Redesigning a minibinder for a SWIM-type domain protein

The surface that the binder covers is a largely nonpolar patch of strands and neighbouring helices, edged with charged residues, on a SWIM-type domain-containing protein from Thermoprotei. The 70-residue binder lays two helices across it. All structures and outcomes here are computational predictions, and none comes from an assay.

Target sequence: MTVNYKIVKESLQSSTNLSSLSDRVWESLHERRVLRLTCGETYFWIFSSRERDYLIIPKVYCSCMDFELNVIMRGSKKYCYHLITQYIAEVRGMFRELRINDELLRDVIIEVLYVGRSNTLRKLMMQ

Starting binder: DSPDEQKKIIKELLTIIEALSEFLESDDFVFRIDRDTRTVTFISPDDGTKTVVTSPDDLLDLLFKLPRLV

Predicted structure:
Amino acid sequence: MTVNYKIVKESLQSSTNLSSLSDRVWESLHERRVLRLTCGETYFWIFSSRERDYLIIPKVYCSCMDFELNVIMRGSKKYCYHLITQYIAEVRGMFRELRINDELLRDVIIEVLYVGRSNTLRKLMMQ
Amino acid sequence: DSPDEQKKIIKELLTIIEALSEFLESDDFVFRIDRDTRTVTFISPDDGTKTVVTSPDDLLDLLFKLPRLV
């Protein structure tokens, strides 16, 4: 199935009307669920909830099932809730930054992609 | 890692690389993604030399090198 990631980016950028954002988005922003994991000049975005973690590439990708099923496969949605939340978090500075080394960053990414929850990330956040 | 674990990780890494490649306009990054074989082939813009990448570690290395979109 061919994916048009430019449509995802364009749809997300055009949807910046803050007065229309759901309460769930605002709650996630205030709780600082959006994280930026930084190693030198490299960084990745994580949306971390109580039960699950999602890897985000701004404007183009989220590892959540809603993105895979409804944005990519079905095309019935333009973006998932995590993508809009990360976009607003970045624009408004409503995210946490964690500086970590390369080995830890790789571990977090693998755990998120395979399990959907990173124990490594939980340990880092407890520091 | 089990074969099923590696397949899932590779699938997601290929999806991420594919997503980023649609926004890359740099001559420094020329590659082709083959989802049937789960591979990325780099093509040097200088001489056309092809390099095939298939492991999760090598795909992560590639991902770390790709520019971040603004």
């Amino acid at each position: 199935m061919t994916v048009n990631y430019k449509i995802v980016k364009e749809s997300l950028q055009s949807s910046t009307n803050l007065s229309s954002l759901s309460d769930r988005v605002w709650e996630s922003l205030h709780e600082r669920r959006v994280l930026r994991l930084t190693c030198g000049e490299t960084y990745f975005w994580i949306f971390s909830s109580r039960e699950r973690d999602y890897l985000i590439i701004p404007k183009v990708y989220c590892s959540c099932m809603d993105f895979e099923l409804n944005v990519i496969m079905r095309g019935s949605k333009k973006y998932c809730y995590h993508l809009i939340t990360q976009y607003i978090a970045e624009v408004r500075g409503m995210f946490r930054e964690l500086r970590i080394n390369d080995e830890l960053l790789r571990d977090v990414i693998i755990e998120v992609l395979y399990v959907g929850r990173s124990n490594t990330l939980r340990k880092l956040m407890m520091q | 890692d089990s074969p099923d674990e590696q397949k899932k990780i590779i699938k997601e890494l290929l999806t991420i690389i594919e997503a980023l490649s649609e926004f890359l306009e740099s001559d420094d990054f020329v590659f082709r993604i083959d989802r049937d074989t789960r591979t990325v082939t780099f093509i040097s813009p200088d001489d056309g030399t092809k390099t095939v990448v298939t492991s999760p570690d090598d795909l992560l290395d590639l991902l770390f090198k790709l520019p971040r979109l603004v």

The binder's first helix runs from target Y114 and L113, past Y61 and I57, to Y5. Its second covers target F44, R106, I109 and I110. Each trial mutates the working design, meaning the best binder so far, and is compared with it.

What happens with L to I at position 13 and A to K at position 19?

Prediction: The variant scores far below the starting design and has no reliable pose. In the first helix, binder L13 rests on target L113 and A19 on target Y5. A branched isoleucine or a long, charged lysine may fit poorly there, but the effects cannot be separated.

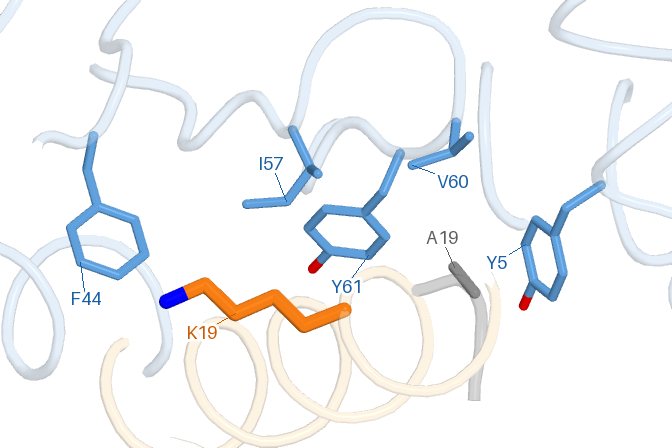
A to K at position 19, overlaid on the earlier pose near target Y5, V60 and Y61, with the old side chain gray, the new one orange and target residues blue. Here and below, any dashes link polar atoms that lie close in one sampled model; the description keeps to bonds found in a majority of the models.

How do D to E at position 4 and L to M at position 20 fare?

Prediction: This pair scores above the working design, and both mutations are kept. Position 4 makes no steady target contact, while M20 lies against target I57 as leucine did. Glutamate generally suits helices better than aspartate, and methionine is flexible, but the contacts do not explain the gain.

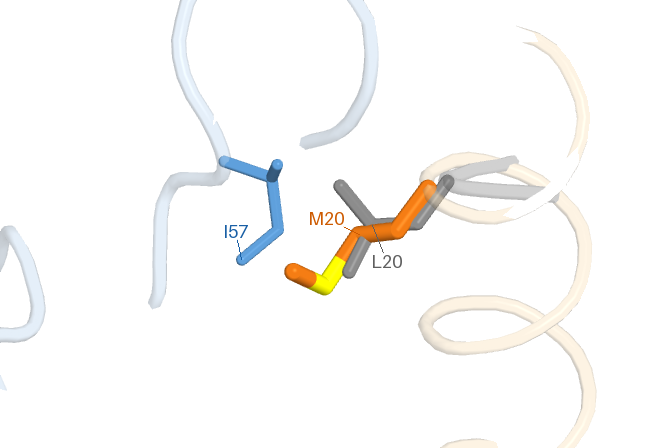
L to M at position 20, beside target I57.

What follows from E to V at position 12, E to V at position 18 and F to E at position 23?

Prediction: The result is far below the working design, with no dependable placement. Binder E12 had hydrogen-bonded to target Y61, E18 had touched target Y5, and F23 had nestled among target Y5, K6, K9 and V60. Replacing that broad ring with a charge is a plausible cause, though not an isolated one.

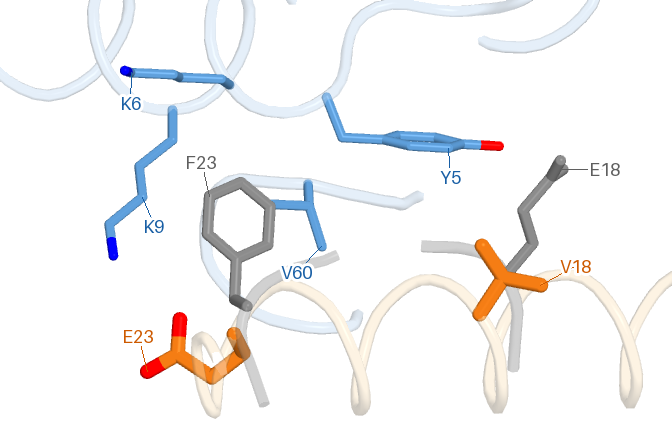
F to E at position 23 and E to V at position 18, overlaid on the earlier pose near target Y5, K6, K9 and V60.

What about E to R at position 5, F to A at position 23 and D to E at position 61?

Prediction: Together they score below the working design. Binder R5 still leans on target Y114, and E61 preserves the salt bridge to target R106. A23, however, reaches only target V60, and binder I9 loses target I110. The missing ring seems the likeliest cost.

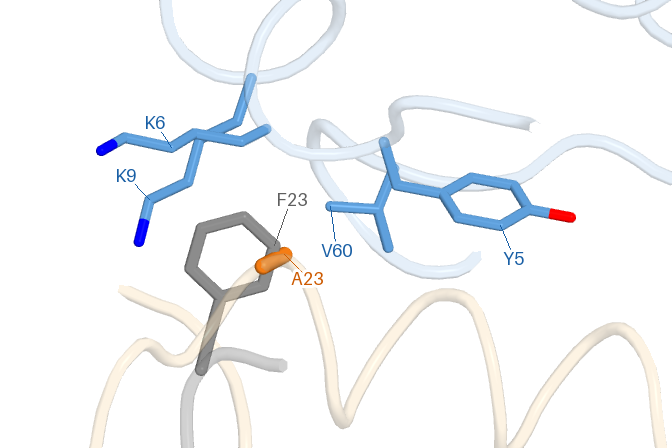
F to A at position 23, with target Y5, K6, K9 and V60.

How does the binder respond to I to Q at position 16, E to H at position 18, E to R at position 22 and F to Y at position 64?

Prediction: It falls far below the working design, and its pose is uncertain. Binder I16 had sat against target I57, Y61 and L113, and F64 against target T42, F44, L105, R106 and I109. Both nonpolar sites receive polar groups, which may be costly to bury. The two glutamates beside target Y5 are lost as well.

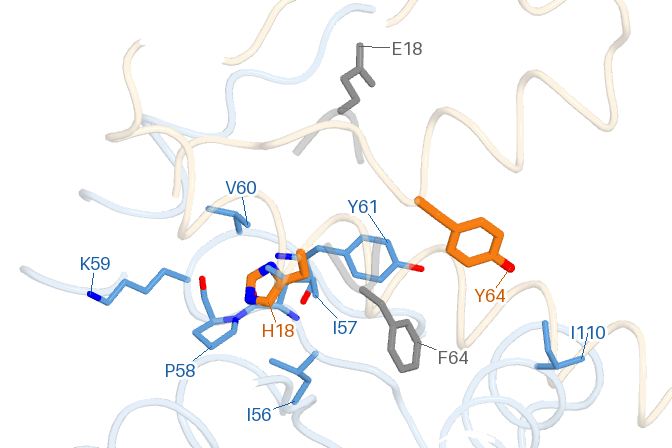
F to Y at position 64 and E to H at position 18, overlaid on the earlier pose with target I57, V60, Y61 and I110.

What comes of P to L at position 3, I to M at position 16 and F to E at position 42?

Prediction: The trio scores above the working design and is carried forward. Binder M16 retains target I57, Y61 and L113 and adds L55, so its longer nonpolar chain may fill the site better. Binder I9 gains target L113, and E18 gains a hydrogen bond to target Y5. Positions 3 and 42 have no steady target contact but could contribute through the fold.

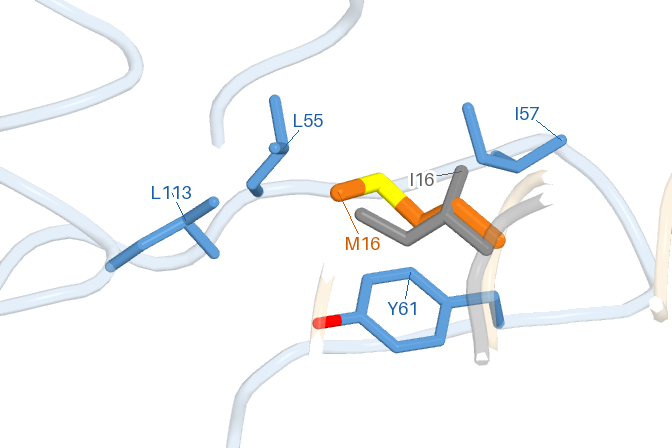
I to M at position 16, among target L55, I57, Y61 and L113.

Where do K to L at position 8, L to K at position 13 and F to L at position 23 lead?

Prediction: They put the variant far below the working design. The pose shifts, and position 8 loses its packing and its hydrogen bond to the backbone of target Y114. Binder K13 meets target Y114 instead of L113, and L23 touches target I57 and V60 but not Y5, K6 or K9. New contacts elsewhere apparently cannot offset disruption at both ends of the helix.

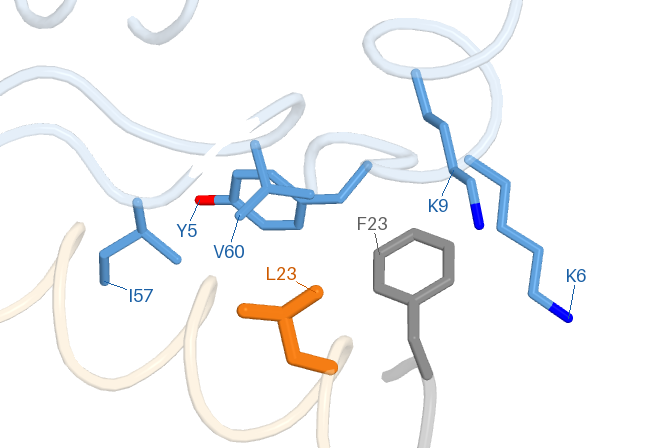
F to L at position 23, with target Y5, K6, K9, I57 and V60.

What is the effect of L to M at position 60, R to M at position 68 and L to I at position 69?

Prediction: The variant scores about level with the working design, which stays unchanged. Binder M60 covers target R106, I109 and I110 just as leucine did. M68 trades a hydrogen bond to target T42 for packing on F44, and I69 lets go of target V60. Binder D57 gains a salt bridge to target R106, so gains and losses may cancel.

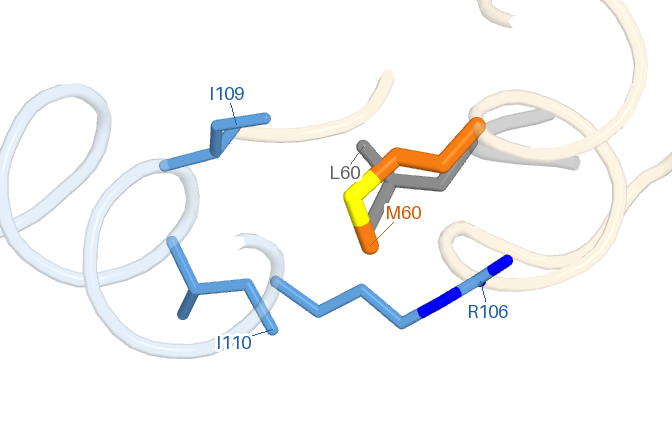
L to M at position 60, against target R106, I109 and I110.

How do E to M at position 5, F to A at position 23 and L to A at position 63 compare?

Prediction: They score below the working design. Binder M5 stays on target Y114, but A23 only grazes target K9 and V60, and A63 scarcely reaches target F44. Binder P67 picks up target Y43 and F44, while M16 and R68 lose contacts. Removing the ring at position 23 is again a suspect.

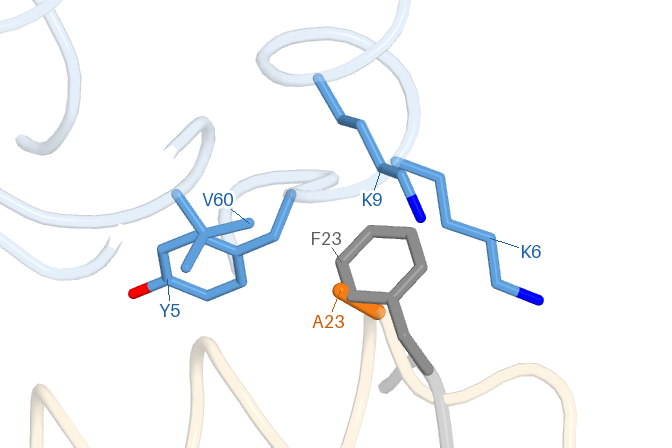
F to A at position 23, near target Y5, K6, K9 and V60.

What happens with K to V at position 11, E to D at position 12 and M to F at position 16?

Prediction: No trustworthy pose emerges, and the variant scores far below the working design. Valine cannot maintain binder K11's salt bridge to target E68, and aspartate shortens the side chain that reached target Y61. A rigid ring may also crowd the site that binder M16 fills.

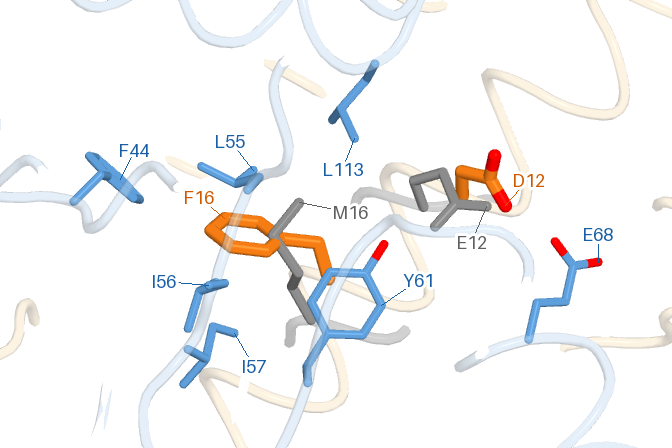
M to F at position 16 and E to D at position 12, with target L55, I57, Y61, E68 and L113.

What about E to Y at position 12, D to N at position 57 and L to N at position 60?

Prediction: This set lands far below the working design, without a convincing pose. Binder D57 had only brushed target R106, but L60 had covered target R106, I109 and I110, a patch that polar asparagine probably suits badly. Tyrosine may also be too bulky beside target Y61 and L113.

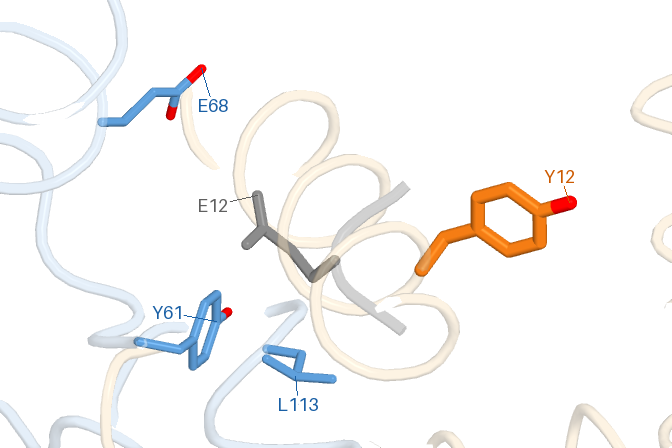
E to Y at position 12, overlaid on the earlier pose near target Y61, E68 and L113.

What results from E to M at position 5, A to P at position 19 and F to A at position 23?

Prediction: The score is far below that of the working design. Binder M5 keeps target Y114, but the pose moves, A23 has no steady contact, and E18 and P19 both lose target Y5. The earlier trial sharing M5 and A23 fell less, suggesting that proline adds damage by distorting the helix.

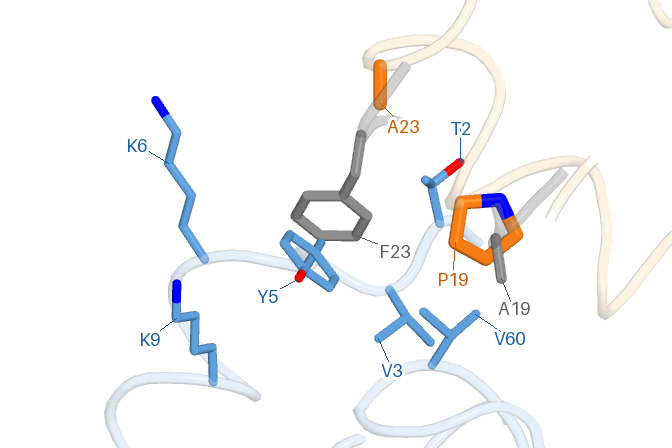
F to A at position 23 and A to P at position 19, with target Y5, K6, K9 and V60.

How does the design take I to M at position 9, E to D at position 18, R to S at position 68 and L to W at position 69?

Prediction: It scores far below the working design and cannot be placed with confidence. Binder I9 had packed on target I110, L113 and Y114, and L69 on target V60. E18 and R68 had hydrogen-bonded to target Y5 and T42, respectively. Shorter polar side chains may fall short and tryptophan may crowd, but no single cause stands out.

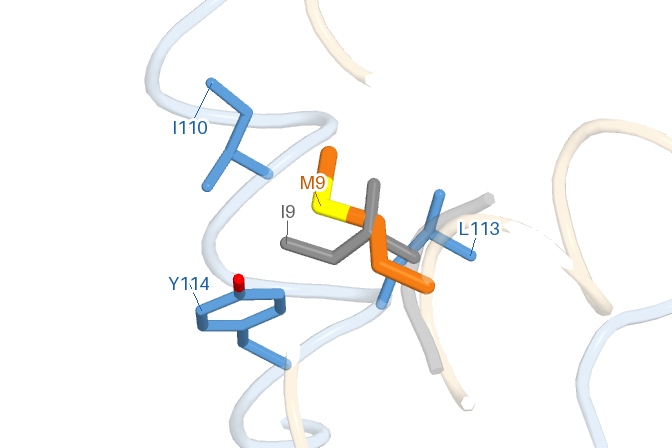
I to M at position 9, beside target I110, L113 and Y114.

What do S to R at position 55 and D to R at position 58 do?

Prediction: The score is essentially unchanged, and neither mutation is kept. These positions, in a loop and the second helix, make no steady target contact before or after, which probably explains why the added positive charge matters so little.

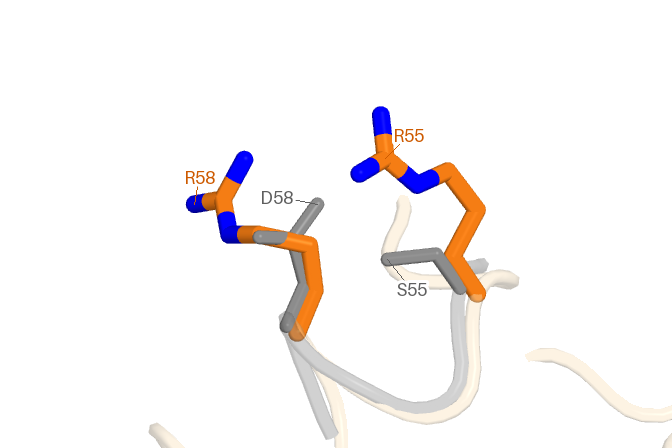
S to R at position 55 and D to R at position 58, with no target residue near enough to draw.

What follows from A to M at position 19, F to L at position 64 and V to L at position 70?

Prediction: The combination scores below the working design. Binder M19 exchanges target Y5 for V3 and F67 while keeping V60. L64 still packs on target F44 and R106 but no longer on T42, L105 or I109, suggesting that leucine underfills the site. L70 loses the backbone hydrogen bond to target K59.

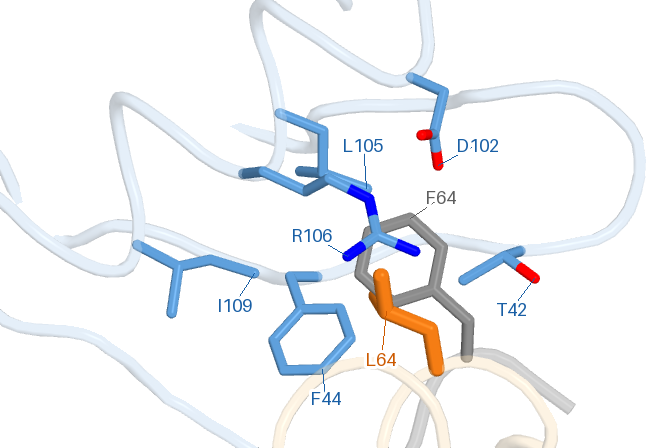
F to L at position 64, among target T42, F44, L105, R106 and I109.

How do K to R at position 8, E to D at position 12, E to K at position 18 and L to N at position 60 fare?

Prediction: Far below the working design is where they finish, with the pose unresolved. The first three alter binder residues that hydrogen-bond to target Y114, Y61 and Y5, respectively. The fourth puts a polar group against target I109 and I110. D12 and N60 have each appeared in another large drop, but neither is tested alone.

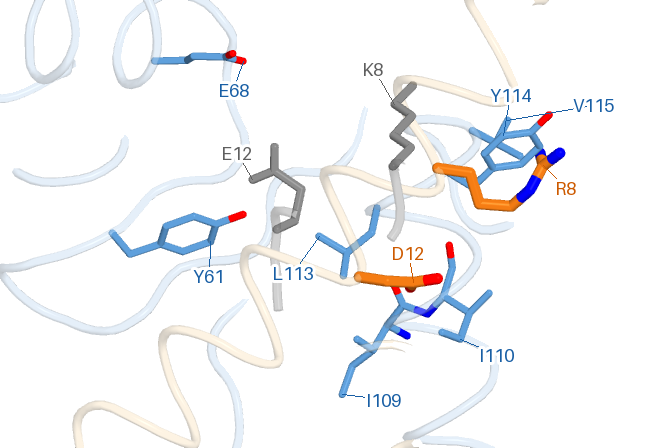
E to D at position 12 and K to R at position 8, overlaid on the earlier pose near target Y61, E68, L113 and Y114.

What about D to M at position 1, E to M at position 12, A to N at position 19 and V to E at position 70?

Prediction: This variant scores below the working design. Position 1 remains off the interface, and binder M12 keeps target L113 but not Y61. N19 gains a hydrogen bond to the backbone of target V60, yet both it and E18 lose target Y5. E70 gives up the backbone bond to target K59. The losses at Y5 and K59 may outweigh the new bond.

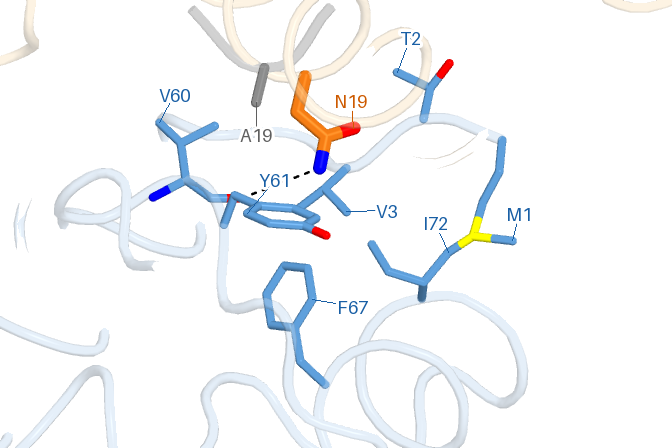
A to N at position 19, near target V3, V60, Y61 and F67.

What comes of D to R at position 58 and V to L at position 70?

Prediction: The pair scores below the working design. Binder R58 has no steady target contact, whereas L70 loses the backbone hydrogen bond to target K59, and R68 loses its bond to target T42. Since R58 was tolerated earlier alongside R55, the terminal leucine is the likelier cause.

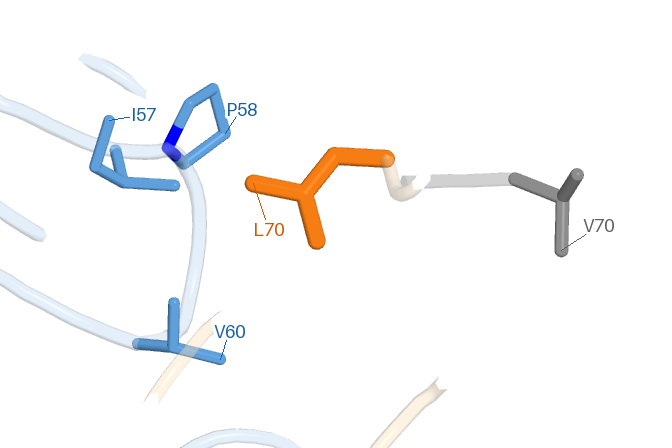
V to L at position 70, with the old binder overlaid on the new pose near target I57, P58 and V60.

What happens with E to A at position 12, D to R at position 28, L to A at position 63 and P to V at position 67?

Prediction: The variant scores above the working design, and all four mutations are kept. Binder A12 retains target L113 and gives up the hydrogen bond to Y61, but removes a negative charge near target E68. A63 withdraws from target F44 while V67 newly packs on F44 and I57, perhaps taking over its role. R28 makes no steady contact, and binder R68 swaps its hydrogen bond to target T42 for a salt bridge to E41. Less repulsion and the new packing may both help.

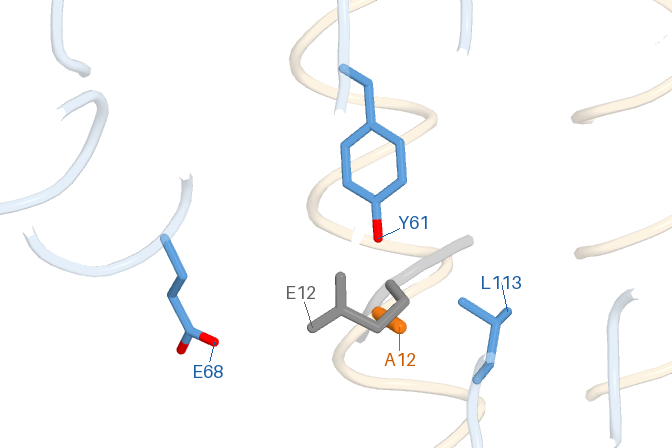
E to A at position 12, with target Y61, E68 and L113.

This last variant is the best overall, scoring far above the starting design with a confidently predicted interface. It carries L3, E4, A12, M16, M20, R28, E42, A63 and V67.

Final binder: DSLEEQKKIIKALLTMIEAMSEFLESDRFVFRIDRDTRTVTEISPDDGTKTVVTSPDDLLDLAFKLVRLV

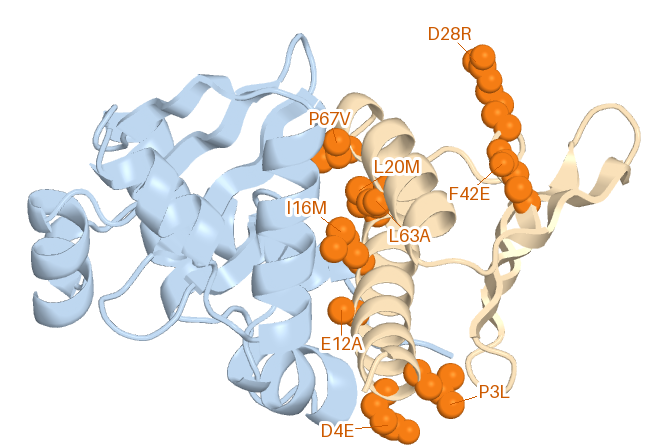
The final complex, with the target pale blue, the binder pale orange and side chains that differ from the start as orange spheres.

What does this target want from a binder? The predictions favor a nonpolar centre: methionines at binder positions 16 and 20 over target I57, I9 and L13 by target I110 and L113, leucine or methionine at position 60, and V67 with a small A63 by target F44. They also favor phenylalanines at position 23, against target Y5, K6, K9 and V60, and at position 64, between target F44 and I109, with alanines at positions 12 and 19.

Around the rim, the favored design pairs binder K11, D61 and R68 with the oppositely charged target E68, R106 and E41. It also keeps binder K8 by target Y114, E18 by target Y5, and valine at position 70. The predictions argue against shrinking either phenylalanine, placing polar side chains at positions 13, 16 or 60, and putting proline or larger residues at position 19. Because the mutations come in groups, each preference for a single position remains an inference.